Student: The target is an SCP2 domain-containing protein from Clostridiaceae, with this sequence: MSDRKTYASGKKFWQVITTMVDFLNADQEENGYIPEDLELKVGYRMDDIGFHHTIVIENGYMKAKEGILEDADVIVKISSQTFHDMNTGKLNPMEALTASLFDFEKGDIGQILLAGNMPTMAYYRRACEKHGIQ

The starting binder is a nanobody, numbered sequentially along its chain: QVQLVESGGGLVQPRGSLRLSCAASGFPFDSLDMSWYRQAPGKEREMVSTIYWLFGITNYSDSVKGRFTISRDNAKNTVYLHMNSLKPEDTAVYYCNAPGWRKMPWGQGTQVTVSS

The predicted pose of the binder on its target:
Amino acid sequence: MSDRKTYASGKKFWQVITTMVDFLNADQEENGYIPEDLELKVGYRMDDIGFHHTIVIENGYMKAKEGILEDADVIVKISSQTFHDMNTGKLNPMEALTASLFDFEKGDIGQILLAGNMPTMAYYRRACEKHGIQ
Amino acid sequence: QVQLVESGGGLVQPRGSLRLSCAASGFPFDSLDMSWYRQAPGKEREMVSTIYWLFGITNYSDSVKGRFTISRDNAKNTVYLHMNSLKPEDTAVYYCNAPGWRKMPWGQGTQVTVSS
């Protein structure tokens, strides 16, 4: 577990997330790793920064929307610090699960595993680099 | 540039064992699920096993469940397939790939032949 506070508010977190999404979409034509027939909405509730968002995947592209959409398929409750540490490789996801650092308010892990194979950690780290986030 | 190099295949007796390796480079290996596939002559390539980057969860086709074990070593960018209790119907060229990434190239594969 990290004692550091990476995000003080939702503002910076949102900048990172929207940048990550932009990078993923920009590479879609060349790489095509977002399945064109996948439709999935994953909400993230981040009480530590008072910020929530939904990742929408449809028509071969990703979109980030502020707030939890009422028709989200999956809702994950997770702190921004846990999210960051998992996506930068500082925290093993299985360790996070067994330590109860996130849970599912709606849906389950199977829906995320079946959502296709996207290198989101790599793009999250690239977005962090652009915004000076360690 | 993306490369996938499979190795470890060979000729083996029924009920024998083999360990296949897949060396990966040129992409963010630790951020992707990896799968083994196989293709027998005249048949379509089929998924054999998947190891997910998230939680290290594994999945197997019914035909190999209980006999094959997939694993990965992210420090070496390598995925493995441990094959036990081999049968003549396991004879195929085996390939690794990242499922769902439509432009990921295929390697040359590694031939597994189980004598009858």

Tutor: Every structure and every effect on binding here comes from computation, with nothing measured.

Student: Which way does affinity move with D33N in the binder?

Tutor: It is predicted to stay about level, so the starting design remains the baseline. In CDR1, both aspartate and asparagine rest against target N117 and hydrogen-bond to it through their backbone. Removing the negative charge leaves that arrangement intact, suggesting the charge matters little.

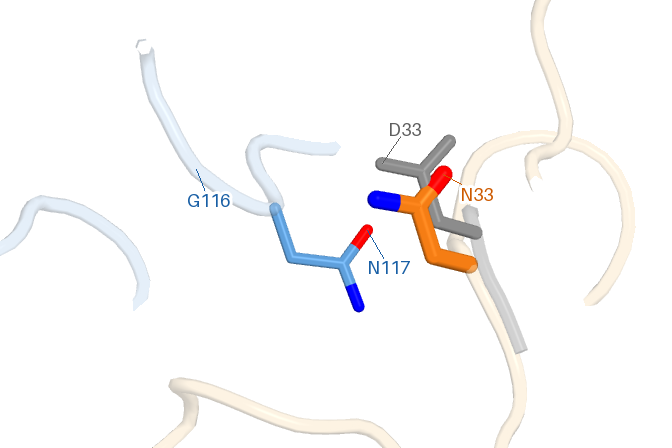
D33N beside target G116 and N117, with the old side chain gray, the new one orange and target residues blue. Throughout, dashed lines are the polar contacts of just the one model drawn; some don't hold up in repeat predictions, and the text doesn't count them.

Student: How would you classify D33N/L54F?

Tutor: As affinity-enhancing in the prediction, and the pair becomes the baseline. Binder N33 again holds target N117. In CDR2, L54 lay against target P93, I109 and L113, while F54 keeps P93 and L113. Since D33N alone changed little, the gain probably comes from L54F or the combination. A larger side chain may fill this greasy patch better, though it reaches no new partner here.

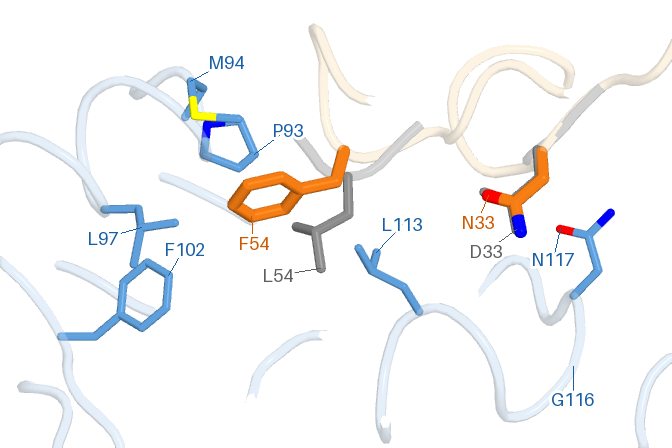
D33N/L54F with target P93, M94, L97, F102, L113 and N117.

Student: What does L32Y do to complex formation?

Tutor: It is predicted to disfavour it strongly. Binder L32, in CDR1, nestles against the target loop of N117, M118 and P119. With tyrosine there is no reliable model of the complex, so I can only infer that the ring is too bulky for that spot.

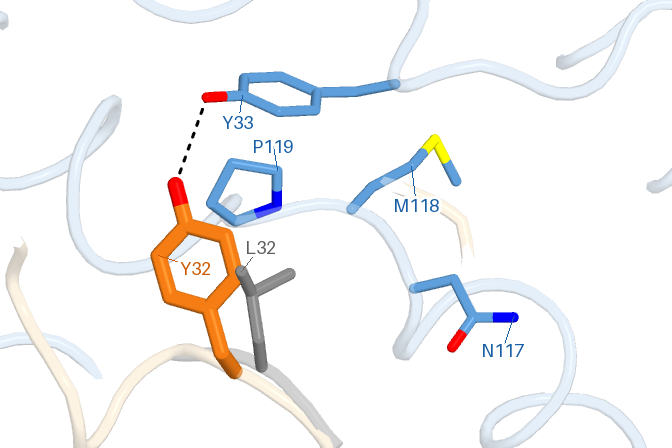
L32Y near target Y33, N117, M118 and P119.

Student: Where does affinity go with L32V/P99R?

Tutor: Sharply downward, by prediction, and the binder's placement becomes uncertain. Valine shortens the side chain lying on the target's N117 to P119 loop. Arginine puts a long, charged residue in CDR3 where proline made a backbone hydrogen bond to target N117. Either could be responsible.

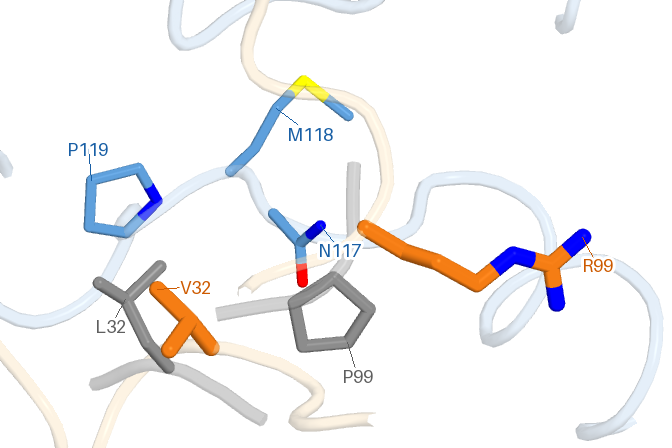
L32V/P99R with target N117, M118 and P119.

Student: Is F55L/G100S enhancing, reducing or neutral?

Tutor: Strongly affinity-reducing, as modelled, with no dependable bound structure. Binder F55, in CDR2, touches target N92 in the baseline, and in the starting design it lay among P93, M94, L97, F102 and I109. Leucine offers less hydrophobic surface. Binder G100 has no consistent target contact, but serine could restrict the shape of CDR3. The two effects can't be separated.

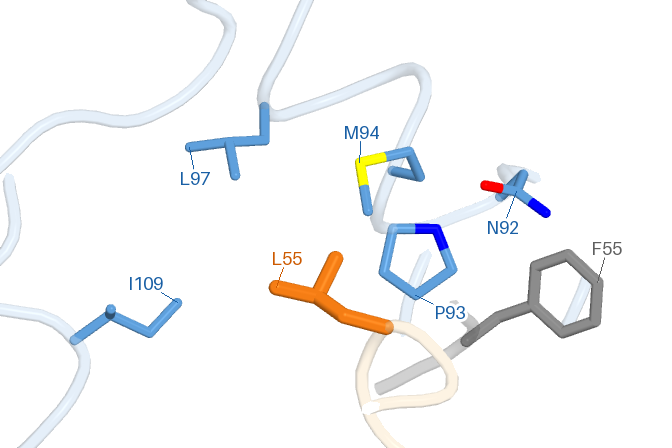
F55L near target N92, P93, M94, L97 and I109.

Student: What is the outlook for the complex with F54I?

Tutor: Its formation is predicted to be essentially unaffected, and F54 stays. Isoleucine keeps the contact with target P93 and gives up L113. So an aromatic ring doesn't seem essential, and the contacts don't explain why both residues do well where leucine did less well.

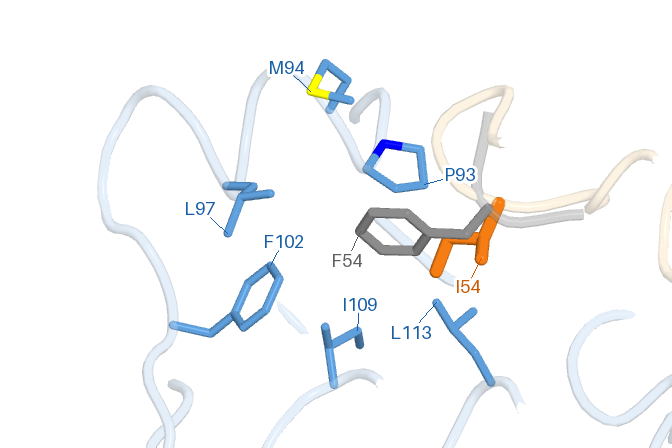
F54I with target P93, M94, L97, F102, I109 and L113.

Student: In which direction does Y52L take affinity?

Tutor: Downward, in the prediction. Tyrosine and leucine at this CDR2 position both lean on target L113, so the partner is unchanged. Tyrosine's broad, flat ring may cover it better or help support the binder's loop.

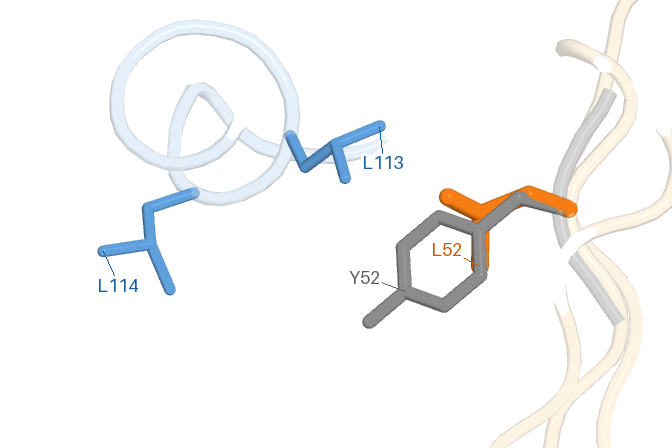
Y52L beside target L113 and L114.

Student: Which class does I57V fall into?

Tutor: Neutral for predicted affinity, and the baseline keeps I57. This CDR2 isoleucine reaches target M94 and L113, whereas valine, one carbon smaller, makes no lasting contact. Those contacts apparently contribute little.

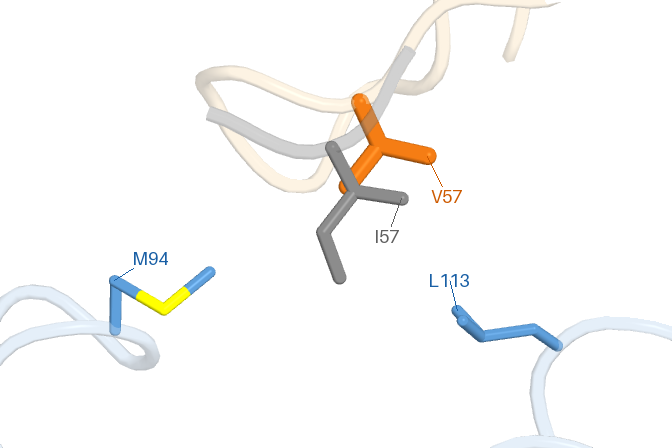
I57V near target M94 and L113.

Student: How does complex formation fare with L32W?

Tutor: It is predicted to be heavily disfavoured. Tryptophan replaces the leucine that fits against target N117, M118 and P119, and no trustworthy binding arrangement emerges. As with tyrosine, crowding is a plausible reason.

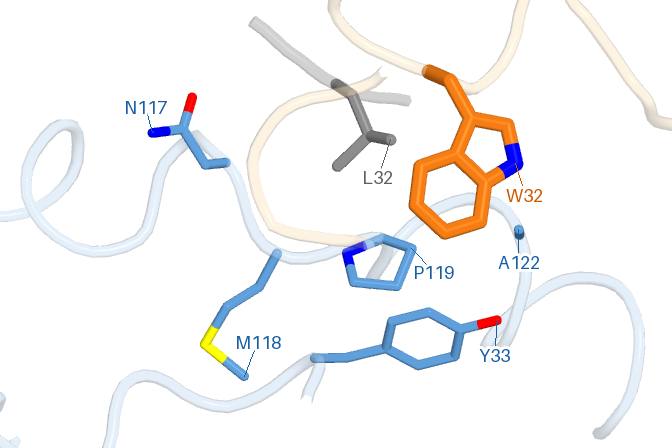
L32W with target Y33, N117, M118, P119 and A122.

Student: Does affinity rise, fall or hold with P28G?

Tutor: It is expected to fall. The CDR1 proline sits on target P119 and A122, and glycine loses both. Binder S31 picks up target M121, which evidently doesn't compensate. Proline supplies a small nonpolar surface and stiffens the backbone, and either loss could matter.

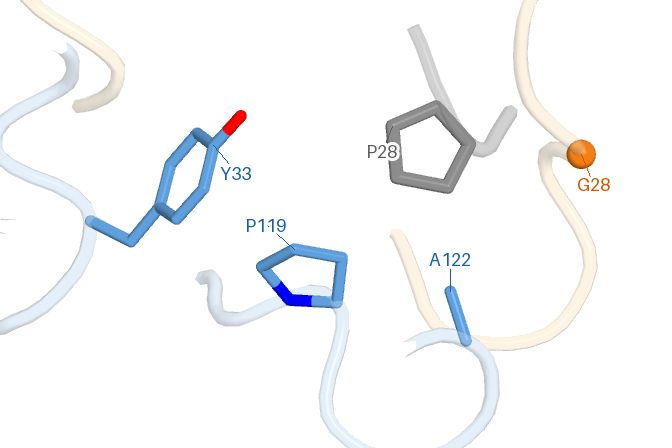
P28G near target Y33, P119 and A122.

Student: How would you class S31L/Y52F?

Tutor: As greatly affinity-reducing in the prediction, with the bound position left unresolved. Binder S31, in CDR1, touches target P119 and hydrogen-bonds to the backbone of A122. Leucine is larger and has no hydroxyl to offer. Y52F keeps the ring that lay on target L113 but also removes a hydroxyl. I suspect the serine's loss, though this pair can't establish that.

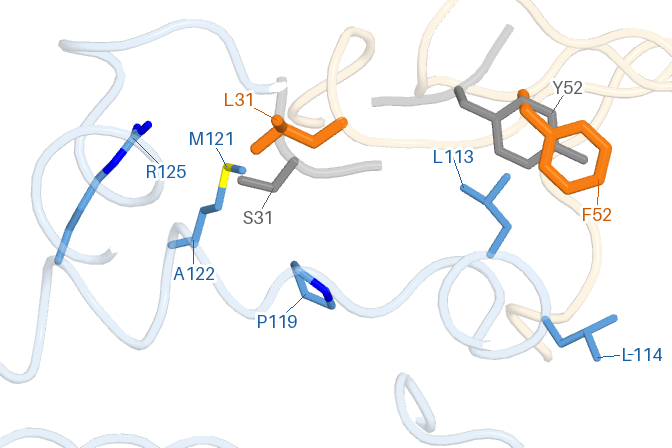
S31L/Y52F with target L113, L114, P119, M121, A122 and R125.

Student: What should we expect for the complex with L32F?

Tutor: Its formation is predicted to be disfavoured, though less severely than with tyrosine or tryptophan. Phenylalanine keeps target N117 but trades M118 and P119 for target Y33. Binder S31 gains a backbone-to-backbone hydrogen bond with target N117, and binder W53 meets target G116, while binder N33 stops packing against N117. The ring seems to fit only by rearranging its neighbours.

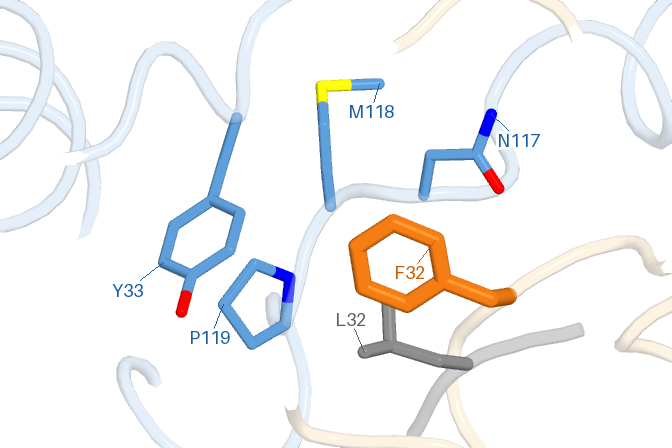
L32F with target Y33, N117, M118 and P119.

Student: Which way does S31P shift affinity?

Tutor: Steeply downward, as computed, and no credible docked structure results. Proline has neither a hydroxyl nor a backbone NH, so it probably forfeits serine's hydrogen bond to the backbone of target A122. It may also bend CDR1 away from target P119.

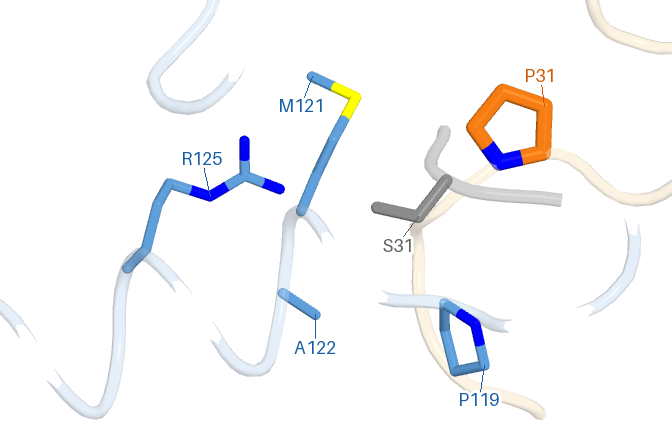
S31P near target P119, M121, A122 and R125.

Student: Does W53Y count as enhancing, reducing or neutral?

Tutor: It is predicted to be affinity-enhancing, and it joins D33N/L54F in the baseline. Both rings at this CDR2 position lie against target M121, and methionine's flexible, sulfur-containing side chain is a good partner for aromatics. With tyrosine, the neighbouring binder F54 also reaches target M86. The smaller ring may let the loop settle more closely.

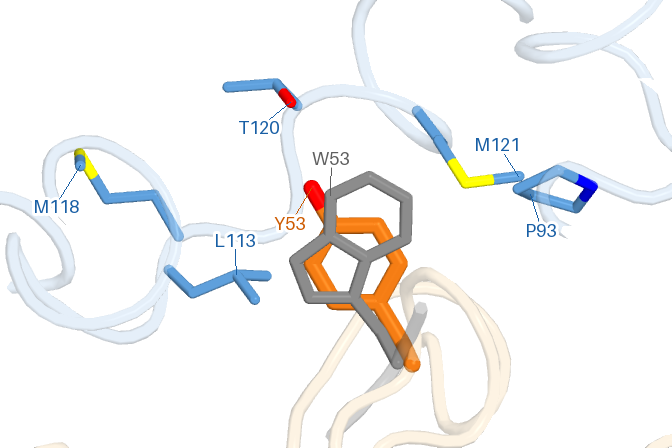
W53Y with target P93, L113, M118, T120 and M121.

Student: What follows for complex formation from D30T/S31F?

Tutor: It is predicted to be much less favourable, and the binder can't be placed with confidence. Threonine cannot keep the salt bridge from binder D30, in CDR1, to target R125. Phenylalanine puts a big ring where serine met target P119 and A122. Every variant replacing S31 has fared very poorly, but the lost charge could contribute too.

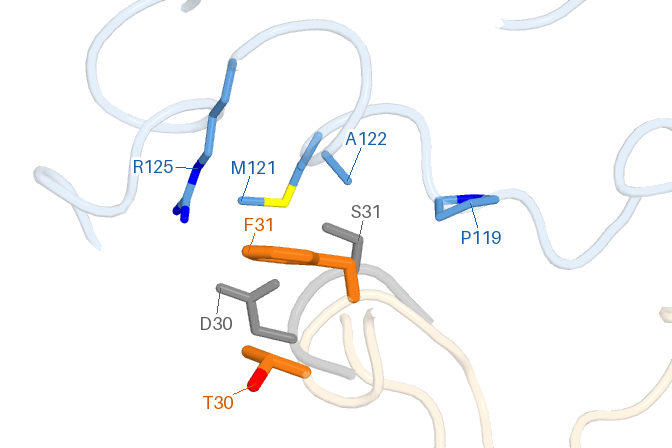
D30T/S31F near target P119, M121, A122 and R125.

Student: Where does P99L send affinity?

Tutor: Downward, according to the prediction. Leucine preserves the backbone hydrogen bond to target N117, and binder K103 even gains a contact with target G32, so the contacts don't account for the drop. Proline may help by holding CDR3 in shape.

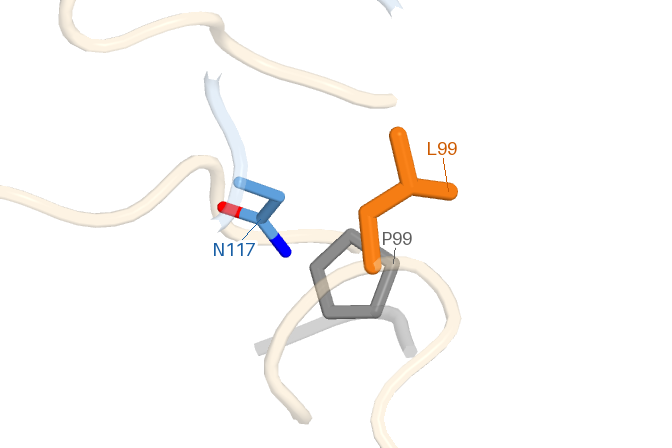
P99L beside target N117.

Student: What is the classification for K103N?

Tutor: Affinity-enhancing, as modelled, so it enters the baseline. In CDR3, lysine touched target N31 and hydrogen-bonded to the backbone of target E29. Asparagine still touches N31, bonds to the backbone of target E30 instead, and adds a backbone-to-backbone hydrogen bond with N31.

Nearby, binder W101 moves its hydrogen bond from the backbone of target N31 to that of N117 and comes to rest on P119, while binder L32 loses target M118. Despite the glutamates here, a short, neutral side chain seems to suit this spot, perhaps by letting the backbones approach.

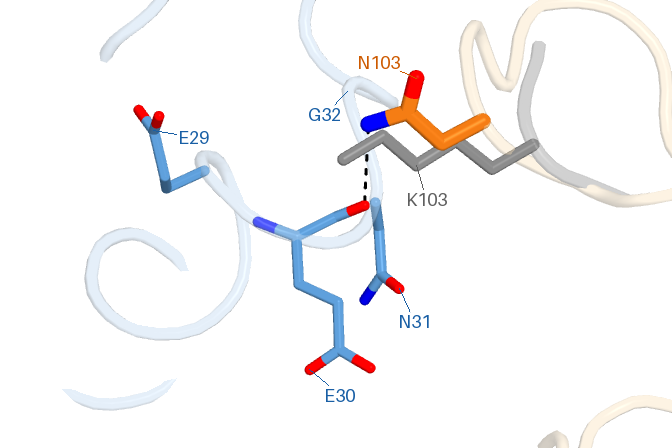
K103N with target E29, E30, N31 and G32.

Student: Which design is best overall?

Tutor: The one carrying D33N/W53Y/L54F/K103N. It is predicted to bind far better than the starting design, though its modelled interface is only moderately confident.

Its sequence is: QVQLVESGGGLVQPRGSLRLSCAASGFPFDSLNMSWYRQAPGKEREMVSTIYYFFGITNYSDSVKGRFTISRDNAKNTVYLHMNSLKPEDTAVYYCNAPGWRNMPWGQGTQVTVSS

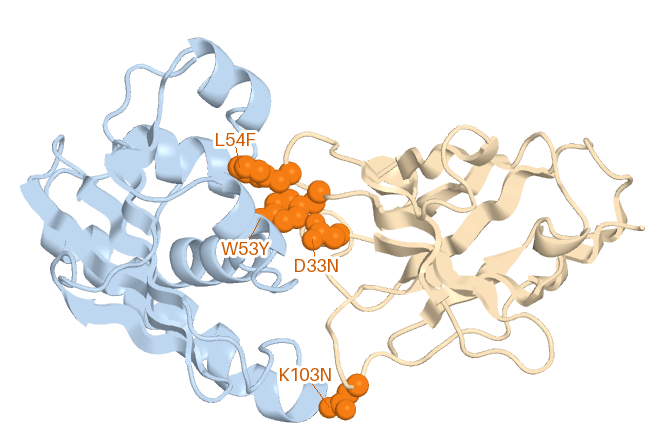
The whole final complex, with the target pale blue, the binder pale orange and side chains that differ from the start as orange spheres.

Student: So what does this target want from a binder?

Tutor: The predictions favour a close-fitting CDR1 along the target's N117 to R125 stretch. That means binder P28 on P119 and A122, a small serine at 31, and leucine at 32 against N117 and P119. Binder D30 pairs with target R125, although its value is never isolated. Position 33 holds target N117 with either aspartate or asparagine.

In CDR2 they favour large, mostly aromatic side chains on the target's hydrophobic surface: binder Y52 on L113, Y53 on M121, F54 on M86, P93, I109 and L113, and F55 on P93, M94, L97, F102 and I109. Isoleucine serves about as well at 54, and valine is tolerated at 57.

In CDR3 they favour hydrogen bonds involving backbone atoms. Binder P99 and W101 engage target N117, binder R102 pairs with target G32, and a short, polar N103 meets target E30 and N31.

They argue against aromatic rings at binder position 32, replacing S31, giving up the prolines at 28 and 99, and putting leucine at 52. Bigger is not always better, since tyrosine is preferred to tryptophan at 53 and asparagine to lysine at 103.